Reshaping a nanobody against a putative pre-16S rRNA nuclease

A tryptophan on a beta strand, with a methionine and an aspartate close by, was the landmark of this site on the putative pre-16S rRNA nuclease from Phycisphaerae bacterium. The binder was a 113-residue nanobody. All structures and binding effects here were computed by a prediction model, not measured in a laboratory.

Target sequence: MPRIIAIDYGTKRIGLAVGDAALRIAMPWDVLDARNDPAADAQTVWDHLRRSGDPVETLVVGLPLNMDGTEGPQAQLVRTFGQALAELSSRPVEYVDERLSSFHAEQKFRPPGKSRNQKSRKPNRPLDAVAAAVILDAYFRQE

Starting nanobody: QVQLQESGGGLVQPGGSLRLSCAASGTIVSESLMGWYRQAPGKERELVASISHKDFTYYAESVEGRFTISRDNVKNTLYLQMNSLKPEDTAMYYCRDLFSDSWGQGTQVTVSS

Folding the sequences together gives this model.
């Protein structure tokens, strides 16, 4: 089965989602710790993907553009990460403008768990995997 | 060889509950990304719930708060607890191991008065 992996890259955490083109369904998968070093982080991601088994067809990376559509320092870090990942994997790396997320995709990946408590400032590590799934769903919608 | 066998479907009245089971062999449920999918007549198959090896869970909005995905690592079995069932939950339900790309045969759930 061809696997498509989406990545929400951050300097502290990396969210992962997986899906396939046949069903066009994105699933939140994992969160990895980052080291604020795009090249080392790309190696960490690629090693993780190799251990999970099946071949990766395409890698999809969220690109955090500024509100005016320009690239700031975070977008440059993401591109450095993506370039390193493309070299390591020898697979296509495609970027998705994170401003293209759809309202429907965000609703599909809402975390369960009903943490509808009033003090909701808890760090929620599953949200990074959900953010990756939103990126992947946006990728599937781009035709 | 991965095999997934669903059970626990049936006919139930609205508001009722069912628990689906998916017994797995040839794969380790606790190490994979496992999902429950459903397909109603004339509709596309959709993801209902998933659980990762780190217990990250996802639920479709239509079932959130009513369904709970879980697993038993000793029995190597995936579960879907379905509460407050509605007629629109009527579908064939499938277990999937995403990383082996394996599906069960499905179990029918019918919610009807």
């Amino acid at each position: 089965m061809p696997r498509i992996i989406a990545i929400d890259y951050g300097t502290k955490r990396i969210g992962l989602a997986v899906g396939d083109a046949a069903l066009r369904i994105a699933m939140p998968w994992d969160v990895l710790d980052a080291r604020n070093d795009p090249a080392a982080d790309a190696q960490t991601v690629w090693d993780h993907l190799r251990r999970s088994g099946d071949p990766v067809e395409t890698l999809v990376v969220g690109l955090p553009l500024n509100m005016d559509g320009t690239e700031g320092p975070q977008a440059q870090l993401v591109r450095t990460f993506g370039q390193a990942l493309a070299e390591l994997s020898s697979r296509p790396v495609e970027y998705v403008d994170e401003r293209l997320s759809s309202f429907h995709a965000e609703q599909k990946f809402r975390p369960p768990g009903k943490s509808r408590n009033q003090k909701s400032r808890k760090p929620n590590r599953p949200l990074d995997a959900v953010a990756a799934a939103v990126i992947l769903d946006a990728y599937f919608r781009q035709e | 060889q991965v095999q997934l066998q669903e059970s626990g479907g049936g006919l139930v009245q609205p508001g009722g509950s069912l628990r689906l089971s998916c017994a797995a062999s040839g794969t380790i449920v606790s190490e994979s990304l496992m999902g429950w999918y459903r397909q109603a007549p004339g509709k596309e198959r959709e993801l209902v719930a998933s659980i990762s090896h780190k217990d990250f869970t996802y639920y479709a909005e239509s079932v959130e708060g009513r369904f709970t995905i879980s697993r038993d690592n000793v029995k190597n079995t995936l579960y879907l607890q379905m509460n407050s069932l509605k007629p629109e939950d009527t579908a064939m339900y499938y277990c999937r191991d995403l990383f082996s790309d394996s599906w069960g045969q499905g179990t029918q759930v019918t919610v009807s008065s």

Numbering runs sequentially along each chain, not by an antibody scheme. Edits were always made in the binder, on the best design so far, called the parent sequence.

The first variant changed L to M at position 33 in CDR1, plus S to R at 50 and F to T at 56 in CDR2. L33 had rested on target M27, S50 had grazed M27 and P28, and F56 had covered target W29, D30, V31, P126 and A129. Predicted affinity decreased sharply, and no reliable pose emerged. Losing the broad aromatic contact was one plausible cause.

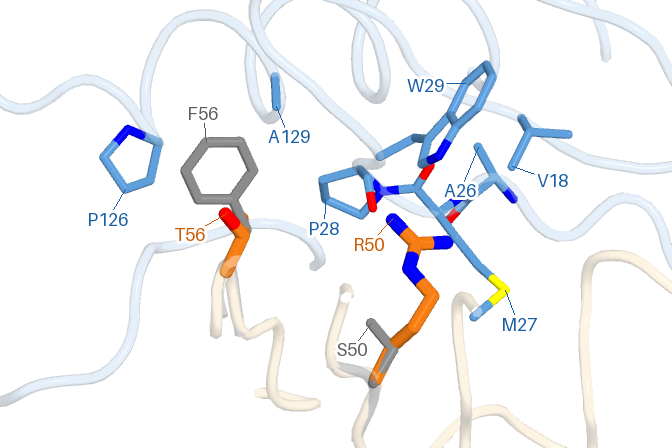
F to T at 56 and S to R at 50, overlaid on the parent pose near target M27, P28 and W29, with old side chains gray, new ones orange and target residues blue. Throughout, dashed lines are the polar contacts of just the one model drawn; only those that persist from model to model count as bonds in the text.

Next came Y to F at position 59 in CDR2, with R to L at 96 and D to F at 101 in CDR3. Y59 had touched target P112, R96 had formed a salt bridge with target D20, and D101 had met target M1. This variant was expected to bind more weakly than the parent sequence. F101 reached target M1, R3 and D20, but F59 had no stable partner and L96 only brushed target I25. The added packing perhaps could not repay the lost charge pair.

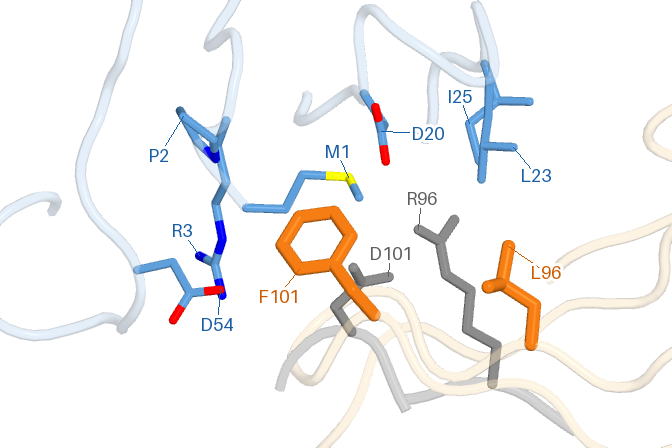
D to F at 101 and R to L at 96, near target M1, R3, D20 and I25.

Another variant combined L to A at position 33, Y to L at 58 in CDR2 and F to W at 99 in CDR3. On the target, L33 had contacted M27, Y58 had contacted P28, K108 and F109, and F99 had contacted V18 and W29. Modelled association deteriorated badly. Without a trustworthy pose, no single edit could be blamed.

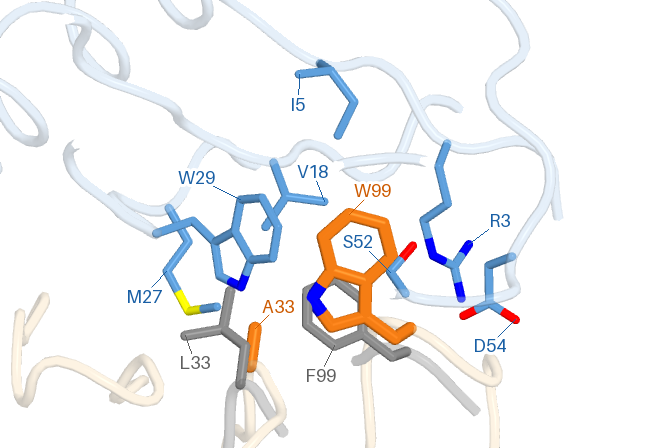
F to W at 99 and L to A at 33, near target V18, M27 and W29.

D to G at position 55 replaced a CDR2 residue with no lasting target contact. The predicted outcome was essentially unchanged affinity. Glycine found no partner either, and the edit was not kept.

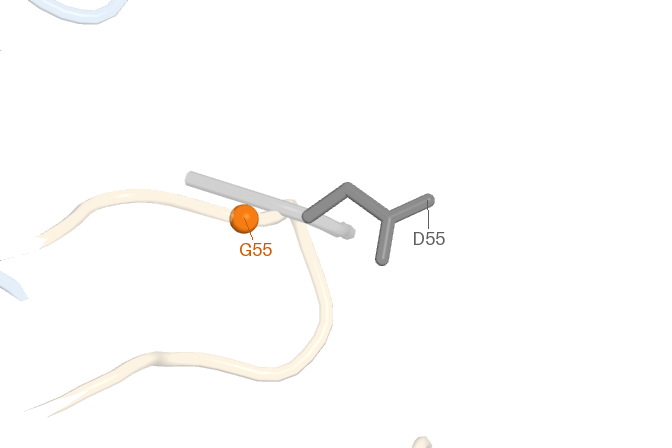
D to G at 55, with no target residue close enough to draw.

Y to T at position 59 came with F to L at 99 and S to T at 100. Y59 had lain against target P112 and F99 against target V18 and W29, while S100 had no regular partner. This form was predicted to perform better than the parent sequence, and all three edits were carried forward. T59 let go of P112, L99 kept W29 and made a backbone-to-backbone hydrogen bond with target D54, and T100 grazed that aspartate. Binder Y37 also gained a hydrogen bond to target D20. CDR3 may have settled more comfortably, though no edit was isolated.

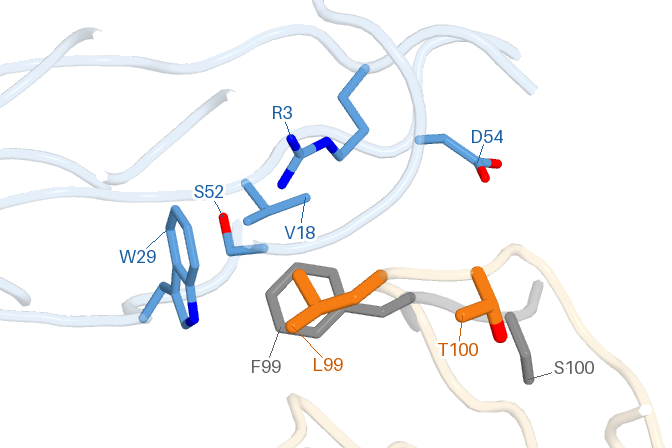
F to L at 99 and S to T at 100, near target V18, W29 and D54.

Then came L to S at position 33, F to I at 56 and L to Y at 98 in CDR3. L33 now sat on target V18 and W29, F56 on target P28 through V31 and A129, and L98 on target M27. Predicted affinity went down steeply. No dependable pose remained, possibly because two hydrophobic contacts were trimmed together.

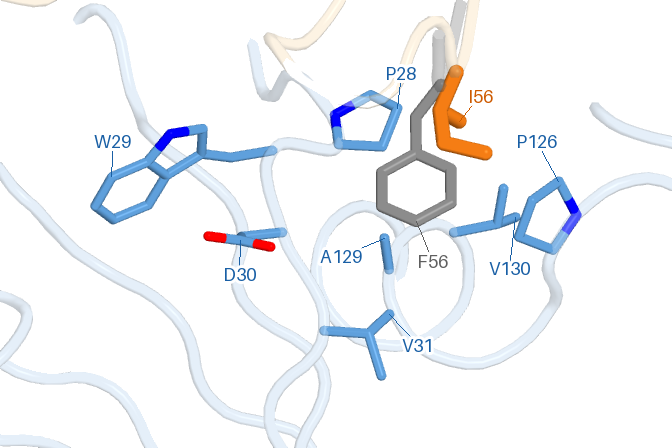
F to I at 56, overlaid on the parent pose near target P28, V31 and A129.

The next edits were S to F at position 50, T to A at 57 and D to R at 101. The old residues had touched target M27, P28 (lightly) and M1, respectively. Computed affinity decreased greatly, leaving no credible pose. Phenylalanine may have crowded M27, but that was only a guess.

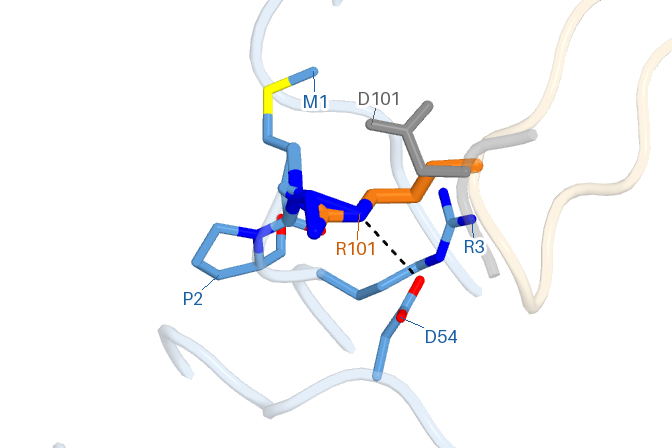
D to R at 101, near target M1, R3 and D54.

L to I at position 33, S to G at 50 and R to N at 96 altered the packing on target V18, W29 and M27 and the salt bridge to target D20. Much weaker binding was expected. The model could not place the binder reliably, though the result fitted the earlier loss when R96 was replaced.

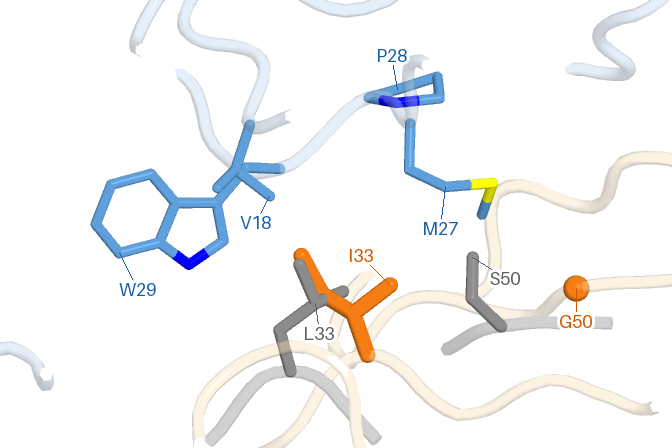
L to I at 33 and S to G at 50, near target V18, M27 and W29.

Y to A at position 58 removed a ring that by now only skimmed target P28 and K108. Modelled association improved greatly, and the edit was kept. A58 packed against target F109, binder F56 traded target W29 and D30 for P111 and V130, and binder T59 gained a backbone hydrogen bond with target K108. The small methyl group probably let CDR2 approach a surface that tyrosine had held at a distance.

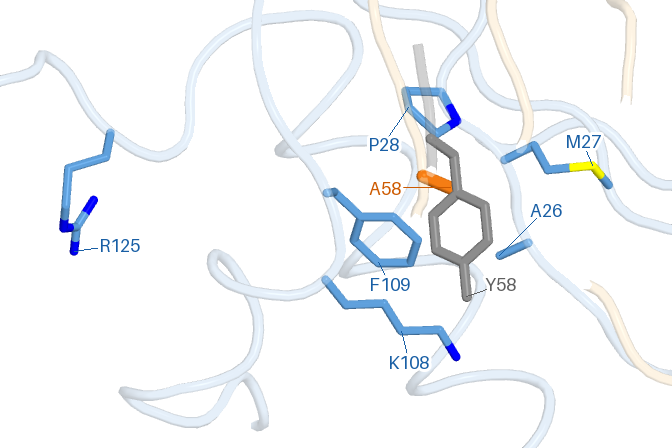
Y to A at 58, near target P28, K108 and F109.

K to L at position 54 replaced a CDR2 lysine that paired with target D30 and hydrogen-bonded to the backbone of target V31. The prediction was a large loss of affinity. Leucine still touched D30 but made neither polar interaction, suggesting that the charged tip mattered more than the aliphatic stem.

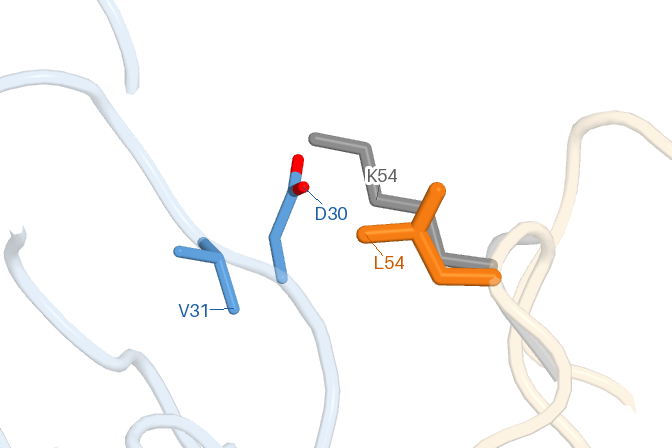
K to L at 54, near target D30 and V31.

L to R at position 98 changed a residue that leaned on target M27. This form was predicted to outperform the parent sequence and replaced it. R98 retained M27, added packing on target R3, V18 and D20, hydrogen-bonded to the target M1 backbone, and formed salt bridges with target D20 and D54. Arginine apparently suited this mixed patch, offering a long stem to the nonpolar residues and a positive tip to the acids.

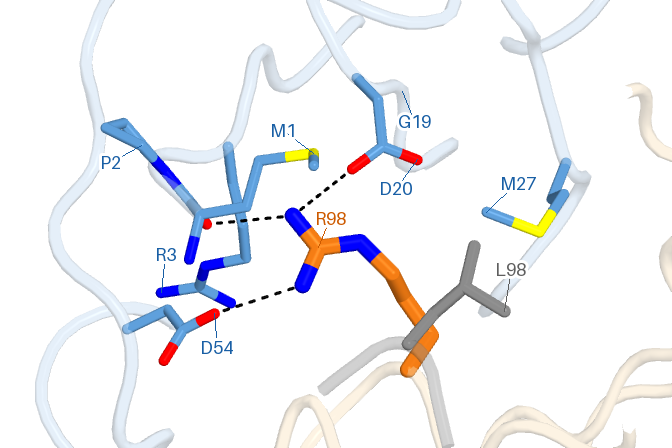
L to R at 98, near target M1, D20, M27 and D54.

L to R at position 99 exchanged a leucine lying on target W29. Predicted affinity stayed about the same, so leucine was retained. R99 merely brushed target S52 and G53 and found no salt bridge, which may explain why the extra charge bought nothing.

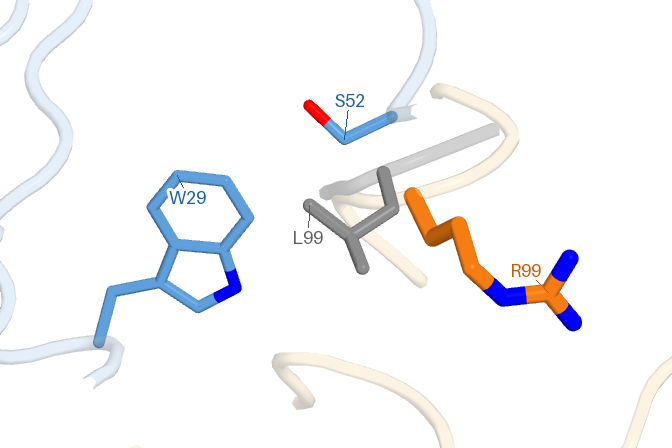
L to R at 99, near target W29 and S52.

L to I at position 33 and S to G at 50 returned, now with F to M at 56. L33 had contacted target V18, M27 and W29, S50 had contacted M27, and F56 had nestled among target P28, V31, P111, P112, A129 and V130. Computed affinity decreased sharply, with no reliable pose. A flexible methionine may have substituted poorly for the ring, but the other two edits were equally suspect.

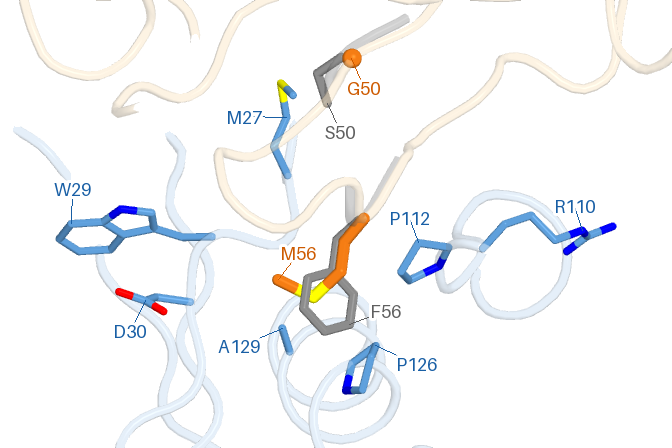
F to M at 56 and S to G at 50, near target M27, P112 and A129.

L to M at position 33 was then joined by H to L at 53 and T to I at 57. Besides the L33 packing, these involved the H53 hydrogen bond to target D30 and the T57 backbone bond to target R110. This variant was expected to bind far more weakly. No convincing pose showed why, although leucine could not have supplied histidine's side-chain hydrogen bonding.

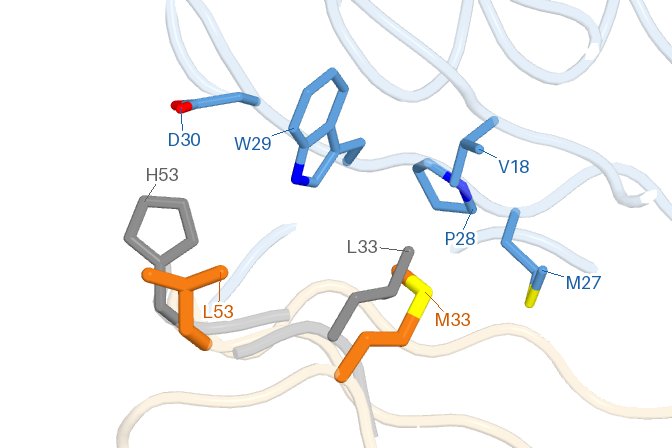
L to M at 33 and H to L at 53, near target M27, W29 and D30.

D to V at position 55, A to I at 58 and R to W at 98 replaced residues touching target P112, F109 and the patch around D20 and D54, respectively. Modelled association deteriorated severely, and the pose shifted. V55 lost contact, I58 met target P28 and F109, and W98 spread over target V18, G19, D20, I25 and M27. Lost salt bridges and renewed bulk at 58 were both plausible costs.

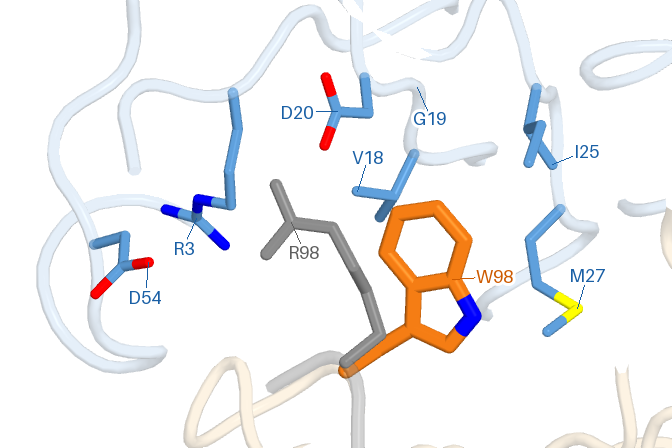
R to W at 98, near target V18, D20, M27 and D54.

F to W at position 56 enlarged the ring sitting among the target's prolines, valines and A129. This form was predicted to perform far worse than the parent sequence. No trustworthy pose was found, and the indole was probably the wrong size or shape for that hollow.

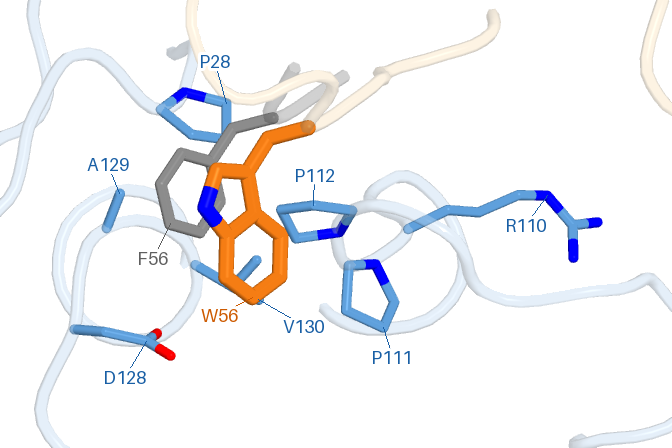
F to W at 56, near target P28, P111, P112 and V130.

D to G at position 101 removed an aspartate that packed on target M1 and hydrogen-bonded to its backbone, while lying near the like-charged target D54. Predicted affinity went down a long way. G101 only grazed D54, the pose moved, and binder K54 lost its bond to target V31, although binder R96 gained a salt bridge with target D54. Holding the target's N terminus may have outweighed the repulsion, or glycine may have loosened CDR3.

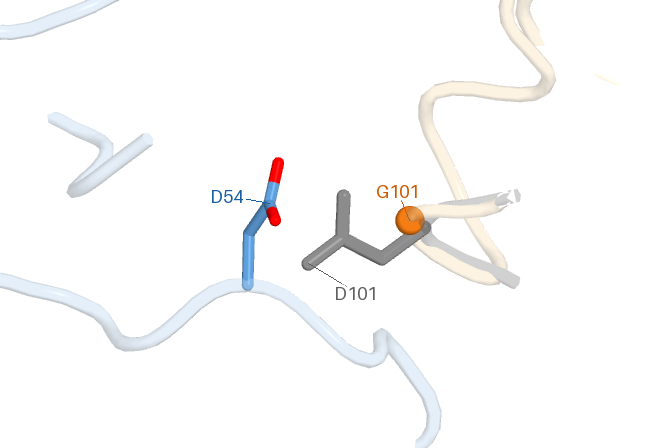
D to G at 101 near target D54, with the old binder overlaid on the new pose.

The best design carried A58, T59, R98, L99 and T100, and was predicted to bind far better than the start, with a confidently modelled interface.

Final nanobody: QVQLQESGGGLVQPGGSLRLSCAASGTIVSESLMGWYRQAPGKERELVASISHKDFTATAESVEGRFTISRDNVKNTLYLQMNSLKPEDTAMYYCRDRLTDSWGQGTQVTVSS

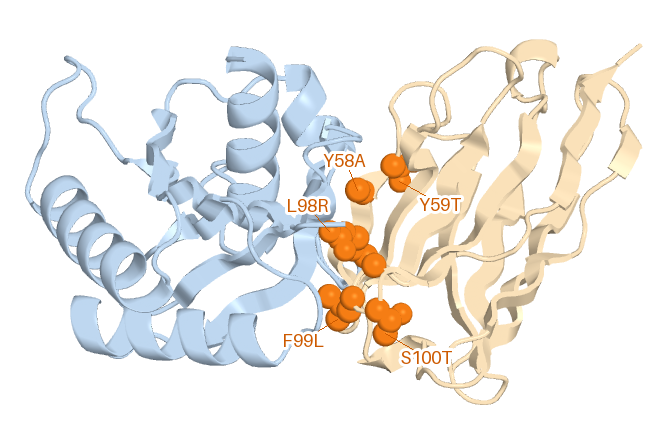
The whole final complex, target pale blue and binder pale orange, with side chains that differ from the start as orange spheres.

Overall, the predictions favored a hydrophobic center with polar anchors on either side. Binder L33 and framework Y37 and L47 covered the target patch of V18, I25, M27 and W29. In CDR2, the preference was for phenylalanine at 56, a small residue at 58, and lysine at 54 beside H53 to engage target D30. In CDR3, it was for arginines at 96 and 98 facing target D20, and aspartate at 101 against target M1. Positions 55 and 99 tolerated some change, while 33, 50, 53, 57 and 96 were only tested in combinations. The predictions argued against enlarging 56 or 58, putting glycine at 101, or trading salt bridges for hydrophobic bulk.